The surface covered by this nanobody was a largely helical patch on a MarR family transcriptional regulator from Haloarculaceae. It brought together helices from both ends of the target chain and their adjoining loops, with many acidic side chains lying among hydrophobic ones. All structures and binding outcomes described here were computed, and none was measured in an experiment.

Target sequence: MTGSDDAILEFLSDSGAGHNYQGIANNFEDRGIDISYKTITRRIPKLREAGLVRVLPGEGRYYAITARGEAYLEGEADLRDLDEPE

Starting nanobody: QVQLVESGGGLVQAGGSLRLSCAASGFTYSLILMAWFRRAPGKEREFVAAIRTLFGRTYYADSVKGRFTISRDHAKNTVSLQMNSLRPEDTAVYYCAAKERLIGPYYDPDSYKYWGQGTRVTVSA

Computed backbone of the complex, before any changes:
């Protein structure tokens, strides 16, 4: 888990919807959050592997937060063993 | 280095209101979570409220829900706690706390890296 992971999960939770990579990047740019498209494409697969993000059914690659991801944001899932330097 | 400075404490009668402020300085990047904890005499620090600074999600202890409101002023890097309908059991030293990562529980004081010196709130019957 990195600080970028926190921001990605917080955005997905706040929006309540699924987003593709460019959608996440555009919303971060609009809000002045300095997290690049490249960082988002690198971190989302790891968040999926950890079960914090899922791909919505249907066409395209739209990512949404999972119940486990919401539990992480609420401090109910202890993922300190996955903590990473930024 | 990060510094957190609380202000706004004082003496107030039960049913009254106070507004606490926490000014953050010396940080290089966003403090992603800021919180208030309190410690009554003879007790351990207990969670009061927290705010996620990017998108504004808030958390409250059950004992203060509906009475206290945490808010942020992004332009001044200040977090405030509006305390209404104060009760004598709210008497405590109130501490501002902050962290750079969401990892760890928001309600656990041991998950926070930065702490202020505290501001005393006394609620008289």
């Amino acid at each position: 888990m990195t600080g970028s992971d926190d921001a990605i999960l917080e955005f997905l939770s706040d929006s309540g919807a699924g987003h593709n990579y460019q959608g996440i990047a555009n919303n971060f740019e609009d809000r002045g959050i300095d997290i690049s498209y490249k960082t988002i494409t690198r971190r989302i697969p790891k968040l999926r592997e950890a079960g914090l993000v899922r791909v919505l059914p249907g066409e395209g690659r739209y990512y949404a937060i999972t119940a486990r991801g919401e539990a992480y944001l609420e401090g109910e899932a202890d993922l300190r063993d996955l903590d990473e330097p930024e | 280095q990060v510094q957190l400075v609380e202000s706004g404490g004082g003496l107030v009668q039960a049913g009254g209101s106070l507004r606490l402020s926490c000014a953050a300085s010396g940080f290089t990047y966003s403090l992603i979570l800021m919180a208030w904890f309190r410690r009554a005499p003879g007790k351990e620090r207990e969670f009061v409220a927290a705010i996620r600074t990017l998108f504004g999600r808030t958390y409250y202890a059950d004992s203060v829900k509906g009475r206290f409101t945490i808010s942020r002023d992004h332009a001044k890097n200040t977090v405030s706690l509006q305390m209404n309908s104060l009760r004598p059991e709210d008497t405590a030293v109130y501490y501002c706390a902050a962290k750079e990562r969401l990892i760890g529980p928001y309600y656990d004081p041991d998950s926070y890296k930065y702490w202020g010196q505290g501001t005393r709130v006394t609620v008289s019957a």

Residues are numbered sequentially along each chain, not by an antibody scheme. At the start, the binder's CDR2 loop laid L54 and F55 against the region around target A7, F11 and I33, while binder R52, R57 and Y59 made polar contacts. From CDR3, R101, L102 and I103 reached target D6, Y72 and the C-terminal stretch. Each mutant was made from the current lead, the best design up to that point, and compared with it.

I32K + L102F came out far ahead of the starting design in the prediction. In CDR1, I32 had only grazed target E10, whereas the lysine formed a salt bridge with target D6. The phenylalanine lost the backbone hydrogen bond that L102 had made to D6, but extended its packing from target D6 and Y72 to E10 and L73. Charge pairing and broader packing were both plausible gains, though the pose also shifted and neither mutation could be credited alone. This mutant became the current lead.

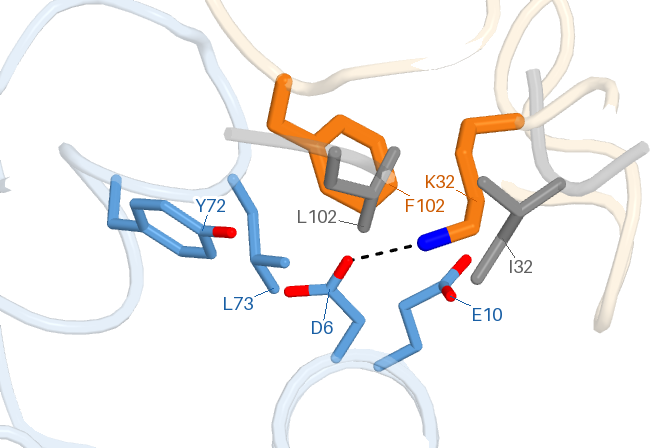
I32K + L102F beside target D6, E10, Y72 and L73, with old side chains in gray, new ones in orange and target residues in blue. Dashes in these pictures mark polar contacts in a single prediction; the text goes by what most predictions agree on, which may be fewer bonds.

G104L was predicted to diminish binding sharply. Like the glycine, the leucine hardly met target E74 and G75, and contacts elsewhere disappeared, including the salt bridge from binder R101 to target D83. Glycine allows backbone shapes that other residues resist, so CDR3 may have needed that freedom.

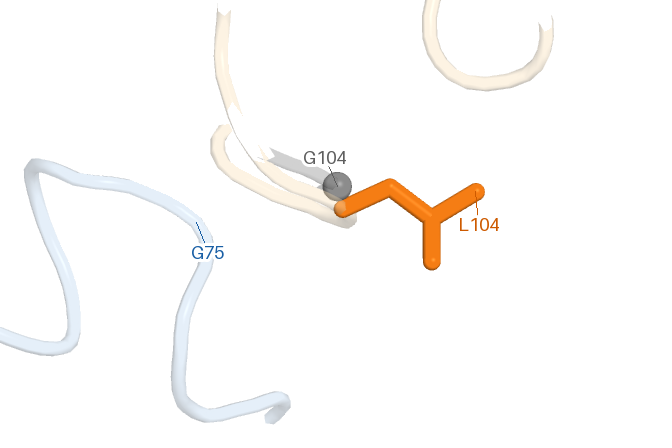
G104L next to target G75.

With F102Q, computed binding went down steeply. The ring had rested against target D6, E10, Y72 and L73, while glutamine only brushed Y72, L73 and G75. A flexible polar side chain was apparently a poor substitute for a broad hydrophobic face, and F102 stayed.

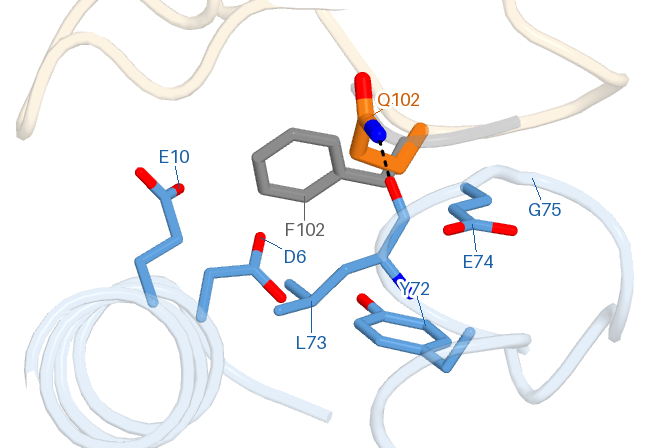
F102Q among target D6, E10 and Y72 through G75.

R52S came out behind in the prediction. The arginine's hydrogen bond to target S13 gave way to one from serine to target E10. The binder also moved, and its K32 lost the salt bridge with target D6. The new bond probably did not make up for removing a long, positive side chain from acidic surroundings.

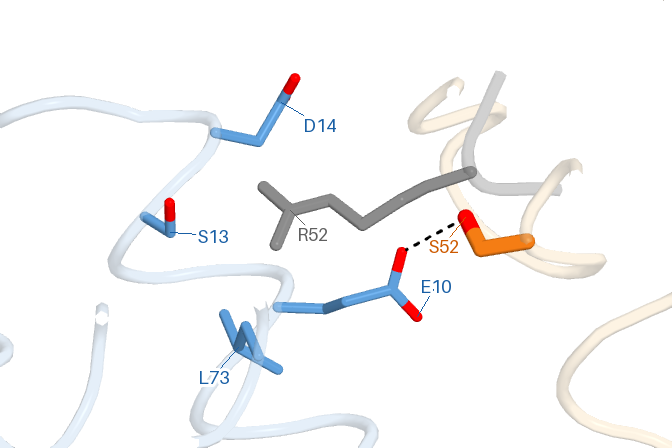
R52S with target E10, S13, D14 and L73.

P105R was predicted to boost binding. Proline had made little contact with target E74 and G75, but arginine lay against target E76. Target E74 also gained a hydrogen bond from binder Y59 and a salt bridge with binder R52, which let go of target S13. Reach and positive charge likely suited this acidic stretch, although R105 itself formed no salt bridge. The mutation joined I32K + L102F in the current lead.

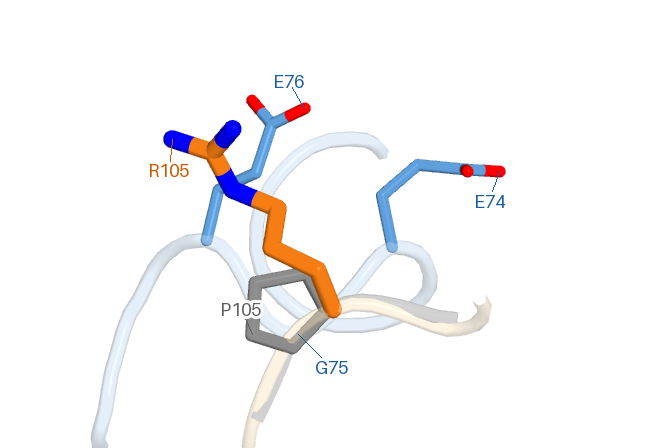
P105R alongside target E74, G75 and E76.

I103D fell far behind the current lead in the prediction. Isoleucine had leaned on target R80, while aspartate scarcely reached target Y72. The pose changed, breaking the salt bridges from binder K32 and R52 to target D6 and E74. An acid might look like a good partner for R80, but the neighbourhood, including target D83, was mostly negative and may have repelled it.

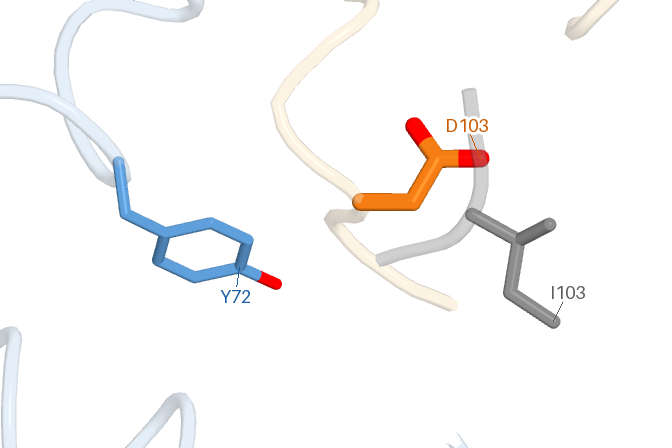
I103D near target Y72, with the old binder laid onto the new pose.

Computed binding dropped a long way with K32N. Asparagine still hydrogen-bonded to target D6, but the salt bridge was gone, as was the packing of binder F102 on target E10 and binder I103 on target R80. This suggested that lysine's charge and length mattered beyond simply providing a polar contact.

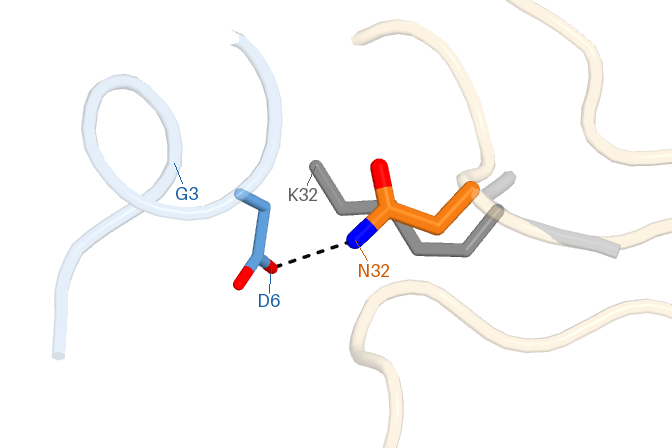
K32N facing target G3 and D6.

For R52M, the prediction was greatly diminished binding. Methionine preserved the contact with target L73 but could not pair with target E74, and the backbone hydrogen bond between binder G104 and target G75 was lost too. As with serine, the result pointed to the value of arginine's charged tip.

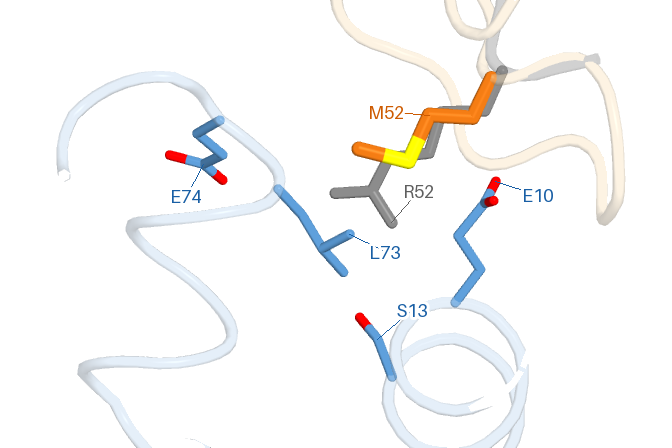
R52M with target E10, S13, L73 and E74.

I103H left computed binding about level. Histidine touched target Y72, L79 and D83 as well as R80, and hydrogen-bonded to D83. Meanwhile, binder K32 lost its salt bridge and G104 its backbone hydrogen bond. Local gains seemed to be cancelled by losses elsewhere, a reason always to inspect the whole interface. The current lead kept I103.

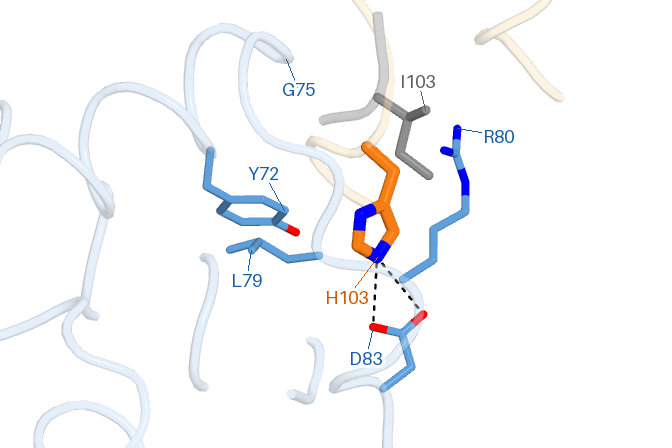
I103H among target Y72, G75, L79, R80 and D83.

I103V came out behind in the prediction. Valine, one carbon smaller, only skimmed target R80, and binder R101 lost its salt bridge with target D83. The position appeared to need enough reach to lie against R80, which isoleucine and histidine both had.

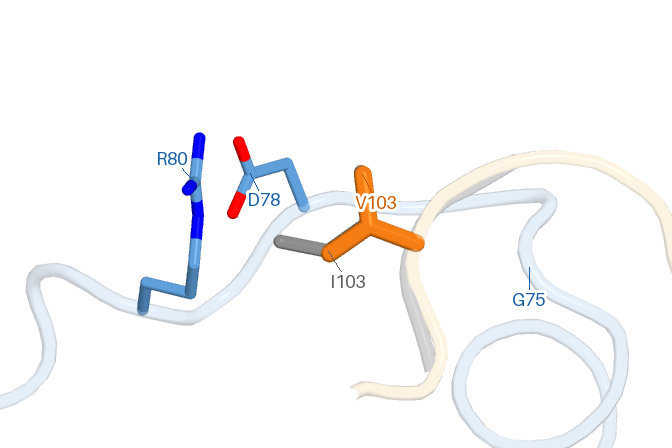
I103V near target G75, D78 and R80.

L54I + I103Y was predicted to diminish binding greatly. Binder I54 held on to target I33 but lost leucine's contacts with target A7 and E10. The tyrosine behaved much like histidine, packing more widely and hydrogen-bonding to target D83 while the same K32 and G104 interactions disappeared. That resemblance cast suspicion on the altered branching at position 54, but tyrosine's bulk could also have been responsible.

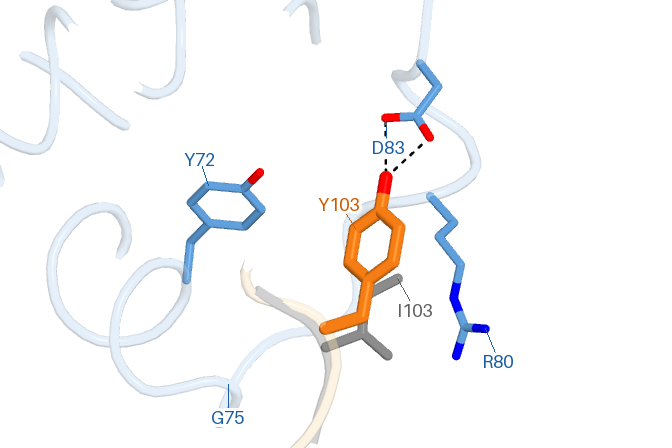
I103Y with target Y72, G75, R80 and D83.

With L33I + R105P, computed binding went down. Binder position 33 had no lasting contact with the target in either form. Restoring proline removed the packing on target E76 and the salt bridge from binder R52 to target E74. This largely mirrored P105R, making the reversal the likely cause, though an effect of L33I could not be excluded.

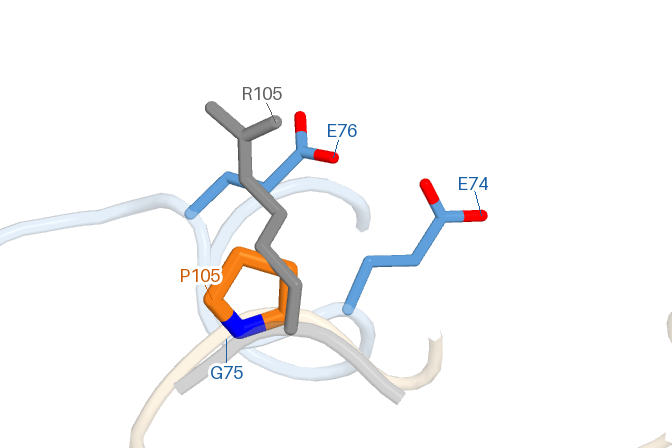
R105P alongside target E74, G75 and E76.

F55D came out far behind in the prediction. The phenylalanine had nestled among target E10, F11, D14, F28, R31 and I33, and the mutant could not be placed reliably on the target. There were thus no new contacts to interpret, but aspartate would be expected to forfeit the hydrophobic packing and be repelled by E10 and D14.

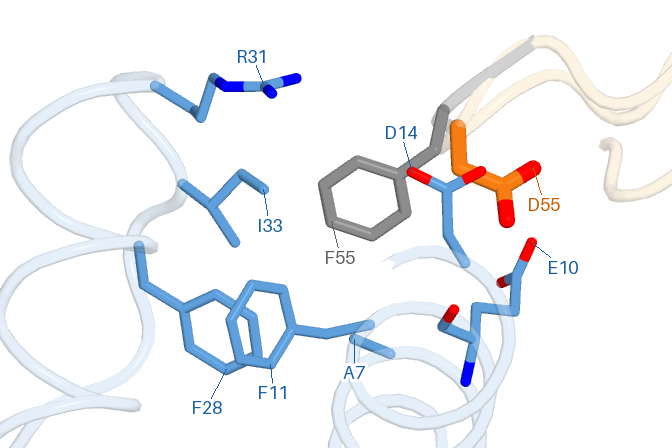
F55D laid onto the earlier design's pose, amid target A7, E10, F11, D14, F28, R31 and I33.

R105K made essentially no difference to predicted binding. Lysine lay against target E76 as arginine had, and no other contacts changed. Either long, positive side chain seemed to serve, and the current lead retained arginine.

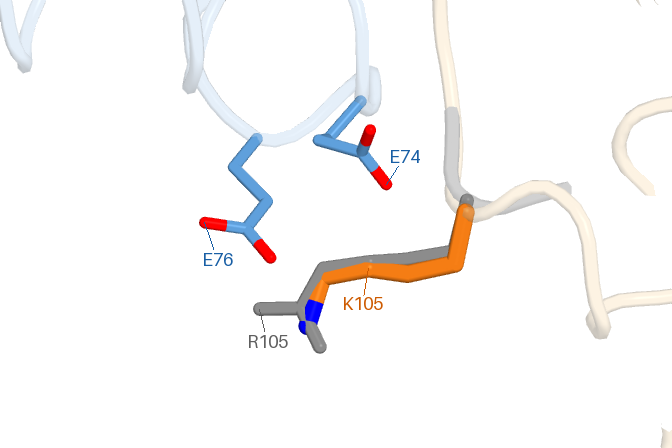
R105K beside target E74 and E76.

Y59N + G104Y sent computed binding far down. Binder Y59 had packed against and hydrogen-bonded to target E74, while G104 had bonded backbone to backbone with target G75. No trustworthy pose emerged for the mutant. The shorter side chain at 59 or the loss of glycine, already costly in G104L, could each have contributed.

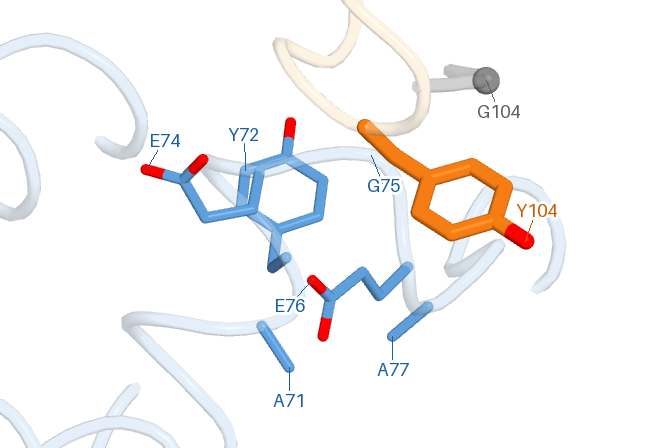
G104Y laid onto the earlier design's pose, near target A71, Y72 and E74 through A77.

F55Q was predicted to diminish binding severely, and the modelled binder found no dependable position. Because glutamine is neutral, repulsion alone could not explain both results at this site. The likelier common cause was the loss of the ring that had sat against target F11, F28 and I33.

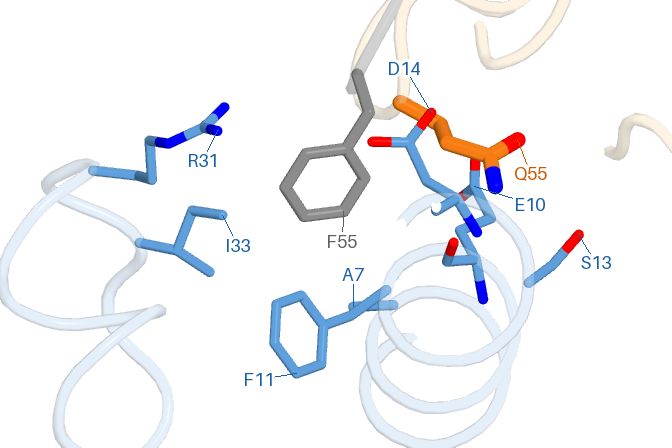
F55Q laid onto the earlier design's pose, amid target A7, E10, F11, S13, D14, R31 and I33.

R52Y + R105I landed far behind in the prediction. In a shifted pose, tyrosine contacted target L73 and hydrogen-bonded to its backbone, but offered no salt bridge to target E74. Isoleucine left target E76 and only grazed G75. Removing two positive charges from an acidic interface probably hurt, although the share of each mutation was unknown.

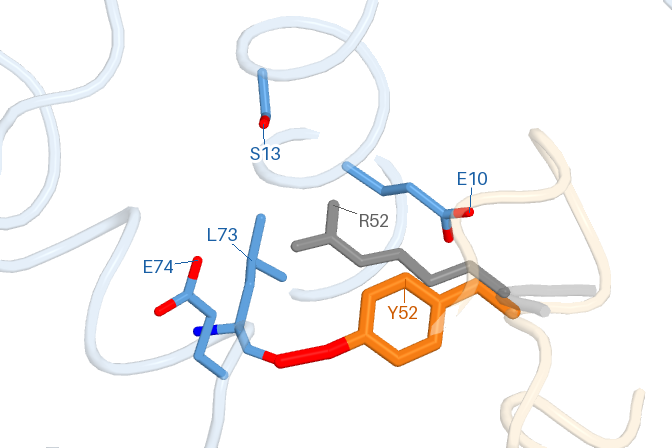
R52Y with target E10, S13, L73 and E74.

The best design overall carried I32K + L102F + P105R. It came out far ahead of the starting nanobody in the prediction, with moderate confidence in its modelled interface.

Final sequence: QVQLVESGGGLVQAGGSLRLSCAASGFTYSLKLMAWFRRAPGKEREFVAAIRTLFGRTYYADSVKGRFTISRDHAKNTVSLQMNSLRPEDTAVYYCAAKERFIGRYYDPDSYKYWGQGTRVTVSA

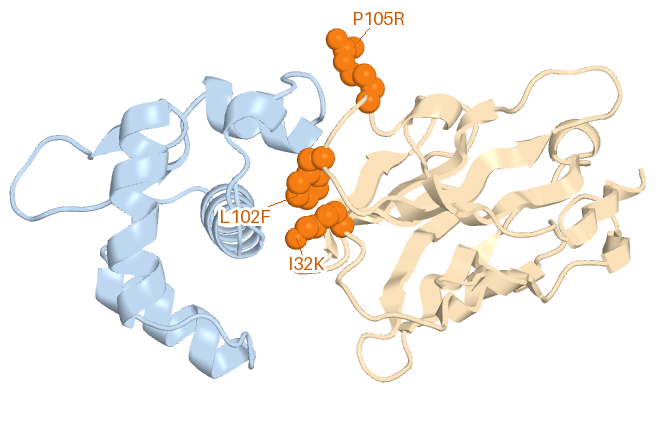
The whole final complex, with the target in pale blue, the binder in pale orange and the side chains changed by I32K + L102F + P105R as orange spheres.

Against this target, the predictions favored aromatic packing surrounded by positive charge. Binder F55 covered the patch around target F11, F28 and I33, with binder L54 beside it, and binder F102 spanned target D6, E10, Y72 and L73. The preferred charges were lysine at 32 for target D6, arginine at 52 for target E74, and arginine or lysine at 105 against target E76. Position 103 did best with isoleucine or histidine reaching target R80, and 104 with glycine next to target G75. Binder Y59 and R101 also held target E74 and D83, though neither was mutated on its own. The predictions argued against polar replacements for either phenylalanine, neutral residues at 32, 52 or 105, a short or acidic side chain at 103, and bulk at 104.